The starting design is a 64-residue minibinder that lays three β-strands across a loop-rich surface of its target, a retropepsin-like aspartic protease from an uncultured Duncaniella species.

Target sequence: MTYKAYTLNLGRCPQSVISDIWVDYPLNPDTVLMPDDAVKCRGKWDTGCNMTCISPTVANSLCLPPGRHIEVKTPHGTTTSTNTVFVSLKIPNGQILPSVEVCIAHMVDADMLIGMDVISLGDFALTRNKYGEMIMSICMPPMMTVDFNPVAAEVNNGRL

Starting design: MSKKRDYQVLVRKVKLEGKEKIIISVFYFDENGKFIVKNKTLPPSPEEEIDKITEELLKELGLI

Folding the sequences together gives this model.
Amino acid sequence: MTYKAYTLNLGRCPQSVISDIWVDYPLNPDTVLMPDDAVKCRGKWDTGCNMTCISPTVANSLCLPPGRHIEVKTPHGTTTSTNTVFVSLKIPNGQILPSVEVCIAHMVDADMLIGMDVISLGDFALTRNKYGEMIMSICMPPMMTVDFNPVAAEVNNGRL
Amino acid sequence: MSKKRDYQVLVRKVKLEGKEKIIISVFYFDENGKFIVKNKTLPPSPEEEIDKITEELLKELGLI
């Protein structure tokens, strides 16, 4: 079992969780390498998004084969139609996801939204260090469970 | 010639670990609606050989 992890210091007052992510044409499931010229994107990690999305600019740069036509619910409960495409993704921890169905959607301050379809493949944590800086860390496959309850109880009782 | 399902073929010149390669990719949806990707990676090759290998791959997959 090989665990692939990645950690990013977001500073004290981050507005979002943005990392590098690489996008290319879909690859077969046995792929361990992505082409050197895969598109390097700014990926915004978004637990409120259930399906990963790429911007039209990224989609157009890759000339991807068509995927499916789907309906997507907005935060206000309305539906819109969009097309999907299939891509390969390289996560900053080095994990390659060779074939991921993604929506094409306009977004601000990012090239793609990394949704729960990807986040749920591993551990995802946002914590603070002793300097109050927000630390984002991921691990794939999942490595550990964090439960603050017993630790807080021990601290509050003077045991830690 | 009977076409069993729609497919797409993409031929790309790429670099893998600094070396030039040709990737032939075939994309299609199987009978269950699952998206299938089949790739073949070659050294730099003449167009005629790429076309031959592409045709062989499509036949192997039952797409032509």
């Amino acid at each position: 079992m090989t665990y692939k992890a990645y950690t990013l210091n977001l500073g004290r007052c981050p507005q979002s969780v943005i990392s590098d992510i690489w996008v290319d044409y879909p690859l077969n499931p046995d792929t361990v390498l992505m082409p050197d010229d895969a598109v390097k994107c700014r990926g915004k990690w978004d637990t409120g998004c259930n399906m990963t999305c790429i911007s039209p600019t990224v989609a157009n740069s890759l000339c991807l084969p068509p995927g499916r036509h789907i309906e997507v619910k907005t935060p206000h409960g309305t539906t819109t139609s969009t097309n999907t495409v299939f891509v390969s993704l390289k996560i900053p921890n080095g994990q390659i996801l060779p074939s991921v169905e993604v929506c094409i959607a306009h977004m601000v301050d990012a090239d793609m939204l990394i949704g729960m379809d990807v986040i749920s493949l591993g551990d995802f944590a946002l914590t603070r260090n002793k300097y109050g800086e927000m630390i984002m860390s991921i691990c794939m496959p999942p490595m550990m469970t964090v439960d603050f309850n017993p630790v807080a109880a021990e601290v509050n009782n003077g045991r830690l | 010639m009977s076409k069993k399902r729609d497919y797409q073929v993409l031929v790309r010149k790429v670099k893998l670990e600094g070396k030039e390669k040709i990737i032939i990719s075939v994309f299609y949806f199987d009978e269950n609606g699952k998206f299938i990707v089949k790739n073949k990676t070659l050294p730099p090759s003449p167009e005629e050989e790429i076309d031959k290998i592409t045709e062989e791959l499509l036949k192997e997959l039952g797409l032509i």

Along the binder's first strand, Leu10 and Arg12 rest against target Tyr25, and Arg12 forms a salt bridge with target Asp24. Binder residues 14 to 18 meet the target loop around Pro35 and Asp36. On the other strands, Phe27, Phe29 and Phe35 cover a largely nonpolar patch that includes target Pro26, Pro65 and Phe86, while the binder's Val37 and Asn39 lie beside target Asn28.

All structures and changes in binding described here are computed predictions, unconfirmed by measurement. Each mutant is made from and compared with the template, the best design so far, which at first is the starting design.

Mutant 1 changes Glu17 to Arg and Phe35 to Tyr. The predicted effect is strongly negative. In the template, Glu17 touches target Leu33 and its backbone hydrogen-bonds to target Asp36, while Phe35 sits against target Pro26 and Phe86. The mutant cannot be placed reliably on the target, so either the reversed charge or the hydroxyl added in a nonpolar site could be responsible.

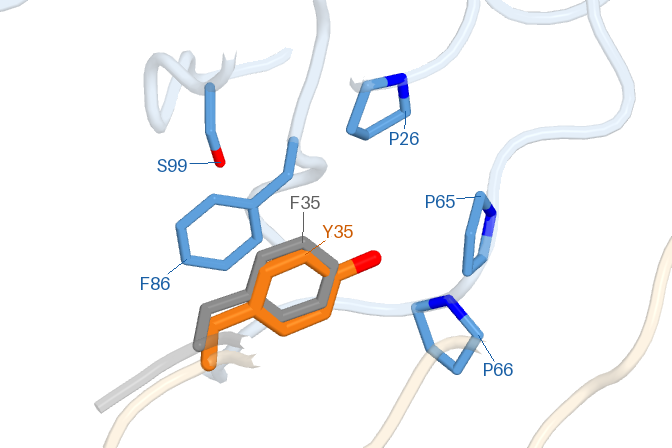
Phe35 to Tyr near target Pro26, Pro65 and Phe86, with the old side chain gray, the new one orange and target residues blue. Each close-up shows one of several predicted models, with close polar atoms joined by dashes; the discussion ignores those that don't recur across predictions.

Mutant 2, with Arg12 to Gln and Phe27 to Ile, ranks far lower than the template. Its binding position is uncertain, leaving only the old contacts as a guide. Neutral glutamine cannot reproduce the salt bridge to target Asp24, and isoleucine lacks the flat ring that Phe27 presents to target Pro26 and Pro65. Either loss could matter.

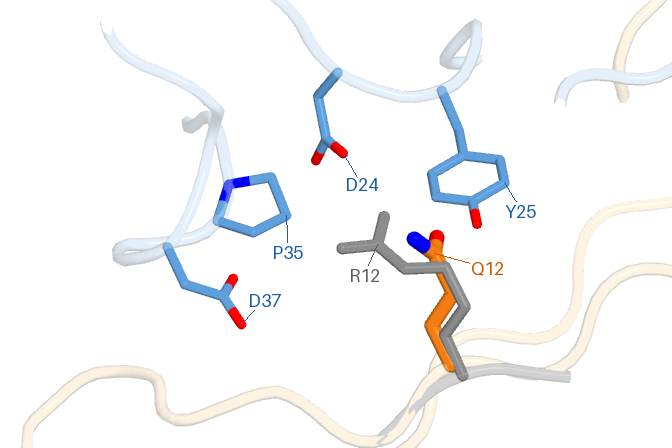
Arg12 to Gln near target Asp24, Tyr25 and Asp37, with the mutant superimposed on the template's pose.

Mutant 3 combines Val14 to Leu with Phe35 to Leu and is strongly disfavored by the calculation. Val14 originally touches target Pro35, and Phe35 spans target Pro26 and Phe86. No dependable arrangement emerges for the new complex. Since both replacements remain hydrophobic, the result suggests that size and shape matter at one or both sites.

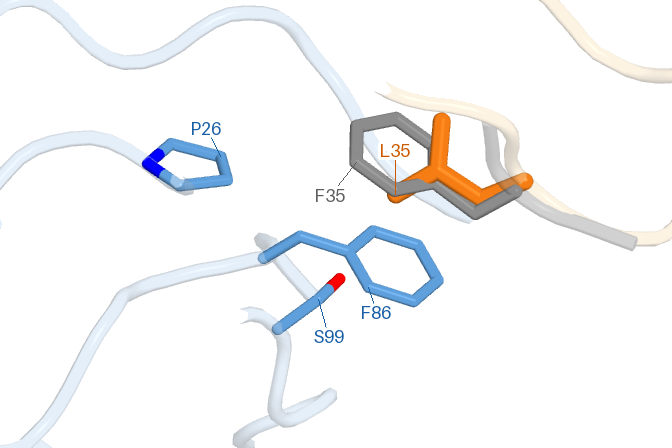
Phe35 to Leu near target Pro26, Phe86 and Ser99, with the mutant overlaid on the template's pose.

In mutant 4, the replacements are Arg5 to Lys and Ser45 to Val. The predicted effect is roughly neutral. Both positions lie in binder loops and make no lasting contact with the target before or after, which probably explains the indifference. Neither replacement is kept.

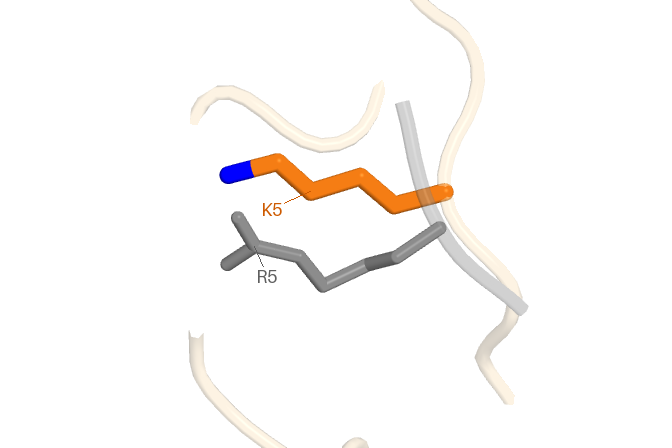
Arg5 to Lys, with no target residue near enough to be drawn.

Mutant 5 changes Gly33 to Asn and Asn39 to Gln. The predicted effect is strongly positive. Asn39 hydrogen-bonds to the backbone of target Asn28; Gln39, longer by a methylene group, keeps that bond, reaches the backbone of target Pro26 as well, and lies against target Leu27 and Asn28. Position 33 retains its backbone hydrogen bond to target Arg68. The amide's longer reach is a plausible explanation, although a contribution from Asn33 cannot be separated out. Both replacements enter the template.

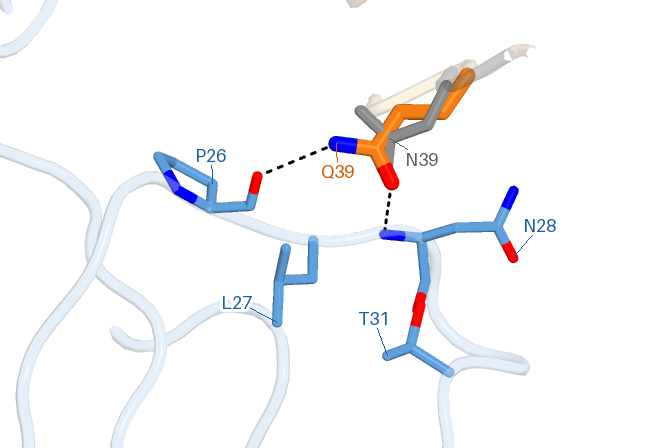
Asn39 to Gln beside target Pro26, Leu27 and Asn28.

Mutant 6 carries Gln8 to Asp and Arg12 to Leu, and it ranks far lower. In the new template, Gln8 touches target Pro65, and Arg12 pairs with target Asp24 and Asp37. The mutant has no trustworthy modelled position. Removing a positive charge and adding a negative one probably suits this acidic surface poorly.

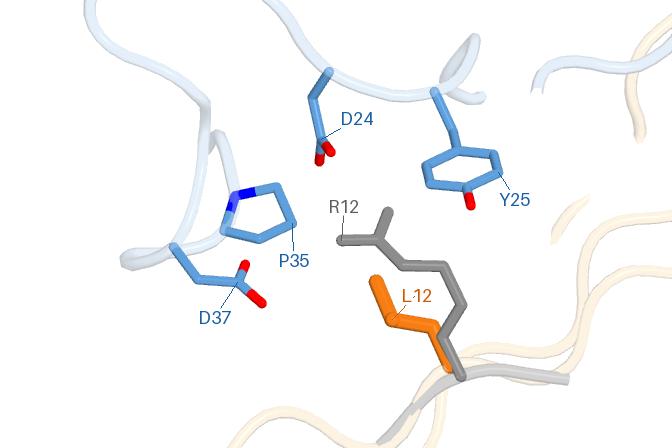
Arg12 to Leu near target Asp24, Tyr25 and Asp37, with the mutant superimposed on the template's pose.

Gln8 to Glu and Gln39 to His make up mutant 7, which the calculation strongly disfavors. Glu8 still touches target Pro65 and also meets target Pro66. His39 keeps the bond to the backbone of target Asn28 but loses the one to target Pro26. New packing appears against target Tyr25 and Leu33 without compensating. The rigid imidazole may be unable to bridge the target backbone as glutamine does, though the new charge at position 8 may also be costly.

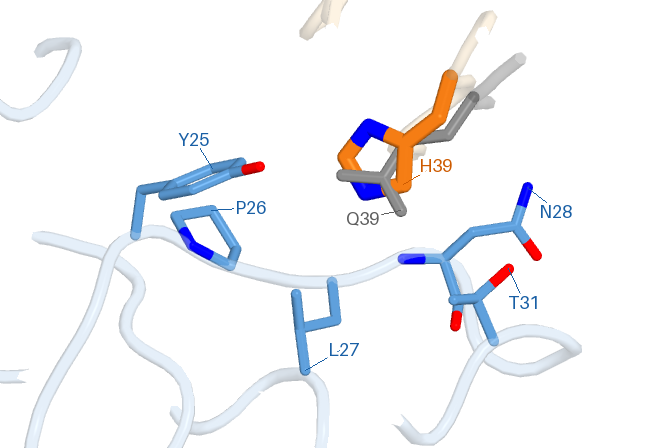
Gln39 to His among target Tyr25, Pro26, Leu27 and Asn28.

Mutant 8 pairs Leu16 to Lys with Gln39 to His. It ranks far below the template. Lys16 leaves target Pro35 for target Leu33, bonds to the backbone of target Met34 and forms a salt bridge with target Asp36, but its binder neighbours Lys15, Glu17 and Gly18 lose contacts with that loop. His39 again misses target Pro26. The recurrence casts suspicion on histidine without isolating its effect.

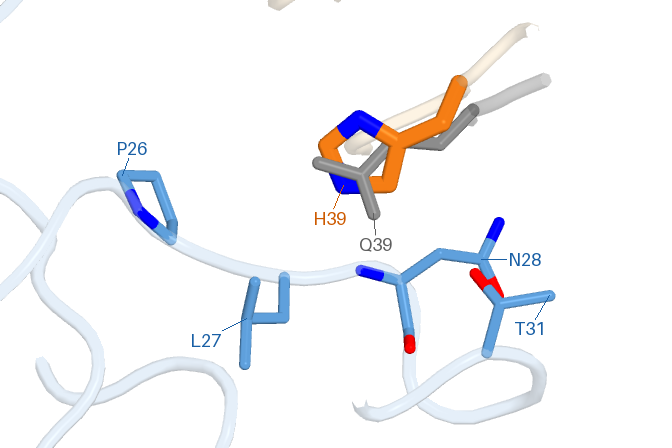
Gln39 to His beside target Pro26, Leu27, Asn28 and Thr31.

For mutant 9, Phe29 to Arg with Phe35 to Leu, the predicted effect is large and negative. Phe29 lies against target Gly67, Arg68 and Phe86, whereas Arg29 instead hydrogen-bonds to the backbone of target Pro66. Leu35 still reaches target Pro26 and Phe86 and adds Pro65, but the binder's Gln8, Glu17 and Asn33 lose contacts. Removing both rings may loosen the fit over this patch.

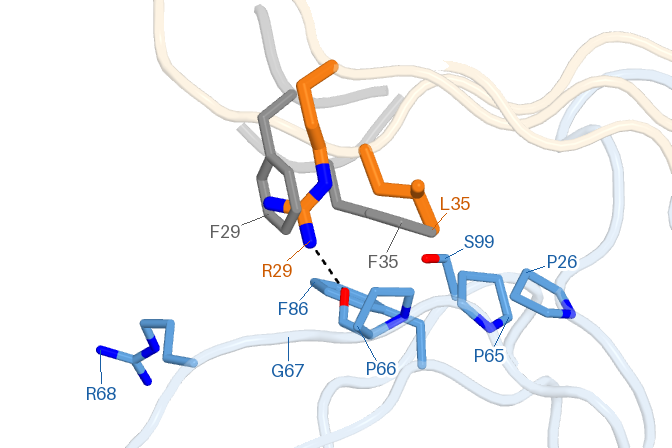
Phe35 to Leu and Phe29 to Arg near target Pro26, Pro66, Arg68 and Phe86.

Mutant 10 changes Leu10 to Ile and Phe27 to Tyr, and is favored by the calculation. Ile10 stays on target Tyr25 and also touches target Pro65. Tyr27 preserves the ring's packing against target Pro26 and Pro65 while adding a hydrogen bond to the Pro26 backbone. Farther away, the backbone of binder Lys15 gains a bond to target Asp37. Each replacement adds an interaction while keeping the old ones, so either may account for the gain. Both are carried forward.

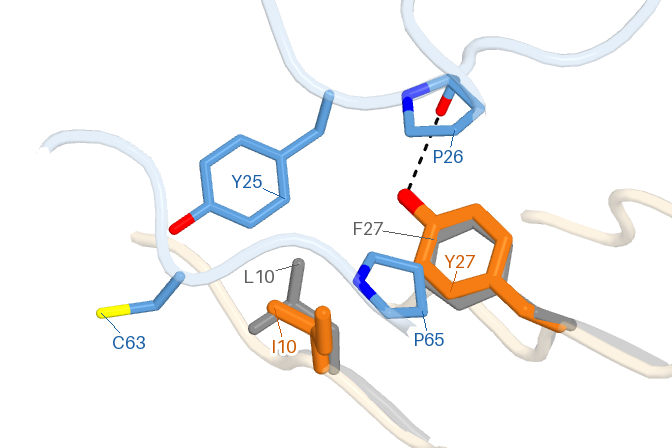
Phe27 to Tyr and Leu10 to Ile against target Tyr25, Pro26 and Pro65.

Mutant 11 introduces Gln8 to Glu and Phe35 to Lys. It ranks far lower than the updated template. Glu8 remains against target Pro65. Lys35 touches target Pro65 and Phe86 and bonds to the backbone of target Pro66, but no longer covers target Pro26; binder Lys15 also loses its bond to target Asp37. A flexible, charged chain is probably a poor substitute for a ring here, although Glu8 may share the blame.

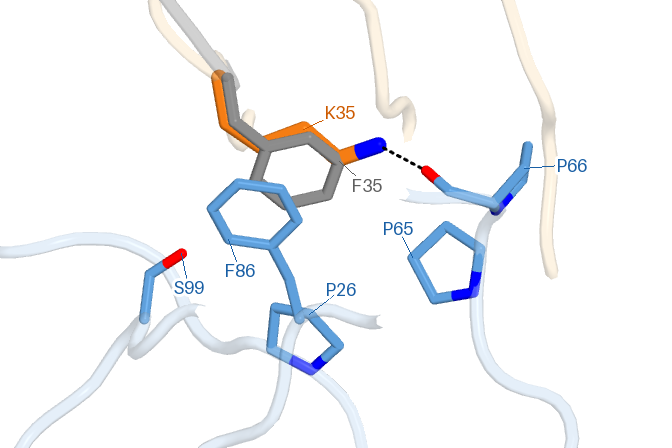
Phe35 to Lys near target Pro26, Pro65, Pro66 and Phe86.

Mutant 12, with Ile10 to Leu and Phe35 to Glu, is strongly disfavored. Leu10 gives up target Pro65, and Glu35 keeps target Phe86 but trades packing on target Pro26 for a hydrogen bond to target Ser99. Binder Arg12 gains a salt bridge to target Asp37, while the binder's Lys15 and Gln39 lose their bonds to target Asp37 and Pro26, respectively. New polar contacts seem unable to repay the lost packing and bonds.

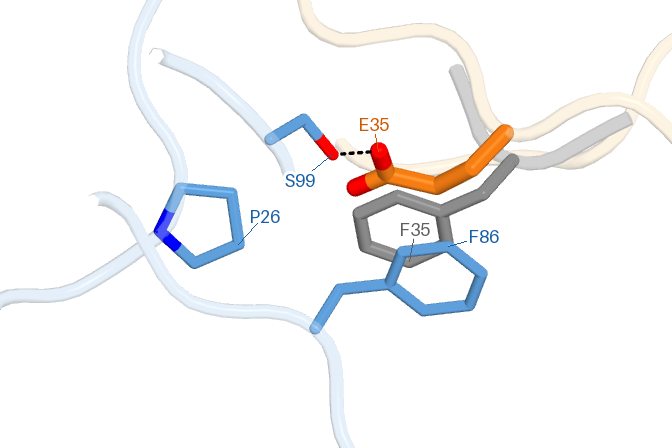
Phe35 to Glu beside target Pro26, Phe86 and Ser99.

In mutant 13, Val14 to Ala accompanies Tyr27 to Glu. The predicted effect is negative. Ala14 still meets target Pro35, but Glu27 only grazes target Pro26 and Pro65 and lacks tyrosine's hydrogen bond. Contacts from binder Lys15 to target Asp37 and from binder Phe29 to target Gly67 also disappear. Aromatic faces stack well against proline rings, so losing the tyrosine is the likelier cause.

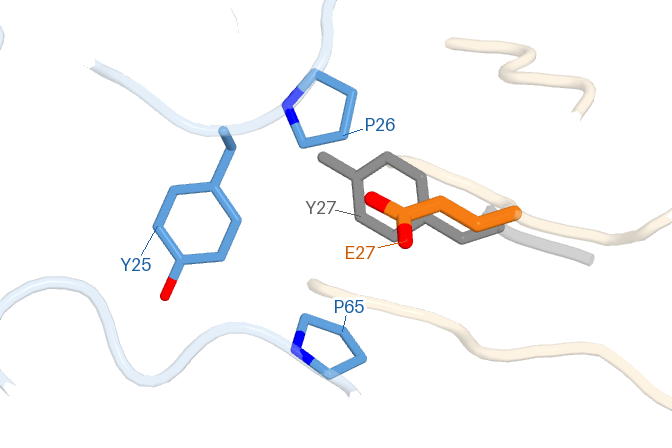
Tyr27 to Glu near target Tyr25, Pro26 and Pro65.

Mutant 14 changes Ser25 to Gln and Asn33 to Gly, and the calculation disfavors it by a wide margin. Ser25 has no persistent target contact. Gln25 bonds to the backbone of target Pro26, but binder Tyr27 loses its own bond there, which suggests competition for the same partner. The binder's Arg12 and Lys15 also lose their links to target Asp24 and Asp37, respectively. Gly33 keeps the backbone bond to target Arg68, so any cost of glycine is not evident in its contacts.

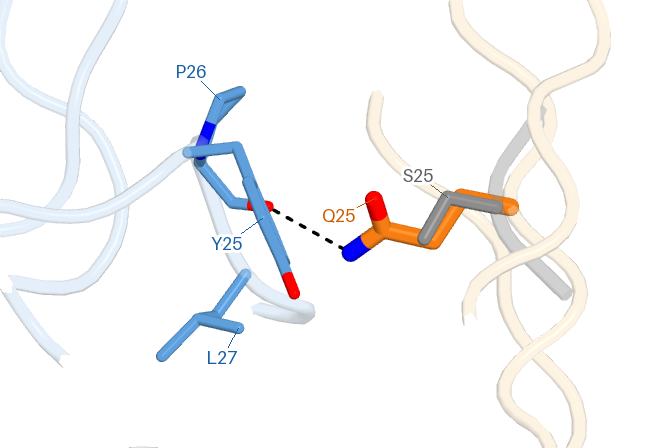
Ser25 to Gln beside target Tyr25, Pro26 and Leu27.

Mutant 15 carries Phe29 to Lys and Asn33 to Glu. It ranks about level with the template. Lys29 exchanges the ring's packing for a hydrogen bond to the backbone of target Gly67, and Glu33 comes away from the target. Binder Phe35 picks up target Pro65 as the binder's Gln8 and Ile10 leave it, and Lys15 loses target Asp37. The contacts do not readily explain the tolerance, but Phe29 and Asn33 appear replaceable, at least together. The template is unchanged.

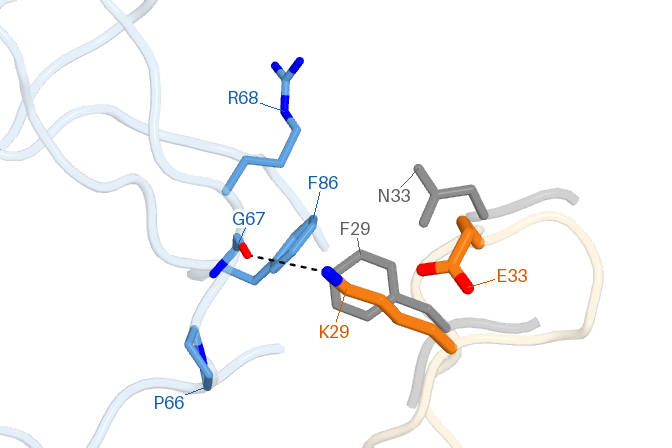
Phe29 to Lys and Asn33 to Glu near target Gly67, Arg68 and Phe86.

Mutant 16, combining Gly18 to His with Gln39 to Leu, ranks lower. His18 preserves the backbone hydrogen bond to target Asp36, though nearby binder Lys15 loses its bond to target Asp37. Leu39 rests on target Leu27 and Asn28, but its hydrocarbon side chain cannot hydrogen-bond to the target backbone. The missing amide is a likely cause, with a possible contribution from the added bulk at position 18.

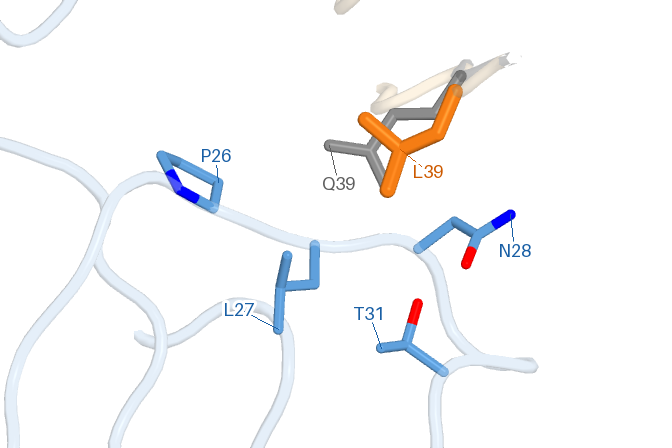
Gln39 to Leu beside target Pro26, Leu27 and Asn28.

The best design overall is mutant 10, which differs from the start by Leu10 to Ile, Phe27 to Tyr, Gly33 to Asn and Asn39 to Gln. It ranks far higher than the starting design in predicted binding, and its interface is modelled with confidence.

Final design: MSKKRDYQVIVRKVKLEGKEKIIISVYYFDENNKFIVKQKTLPPSPEEEIDKITEELLKELGLI

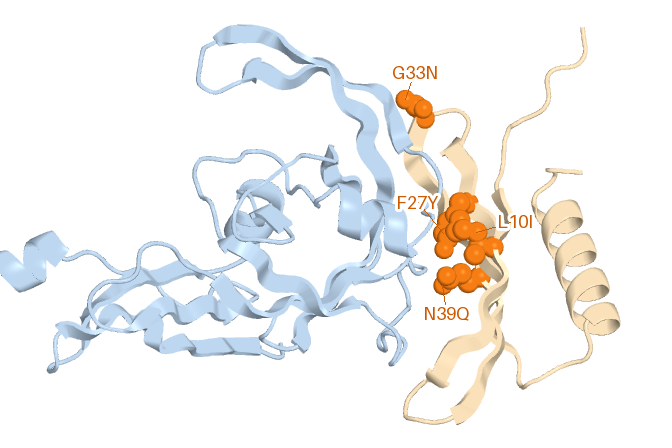
The final complex, with the target pale blue, the binder pale orange and the side chains that differ from the start shown as orange spheres.

Against this target, the predictions favor aromatic cover of the nonpolar patch together with hydrogen bonds to the exposed backbone beside it. Because the replacements come in pairs, preferences at single positions are inferences. Binder position 35 appears to need phenylalanine against target Pro26 and Phe86, since every mutant with tyrosine, leucine, lysine or glutamate there ranks far lower. Position 27 suits tyrosine, which both packs and hydrogen-bonds, accompanied by isoleucine at position 10. Position 39 suits glutamine, long enough to bridge the backbone of target Pro26 and Asn28, and position 12 suits arginine opposite target Asp24. Binder residues 15 to 18 hold target Asp36 largely through their backbone, while positions 5, 29, 33 and 45 allow some variation.

The predictions argue against removing the rings at positions 27 and 35, neutralizing position 12, putting histidine or leucine at position 39, or adding a side chain that competes for an existing hydrogen bond. Acidic residues at position 8 are also suspect. New contacts tend to be favored when they leave the established ones in place.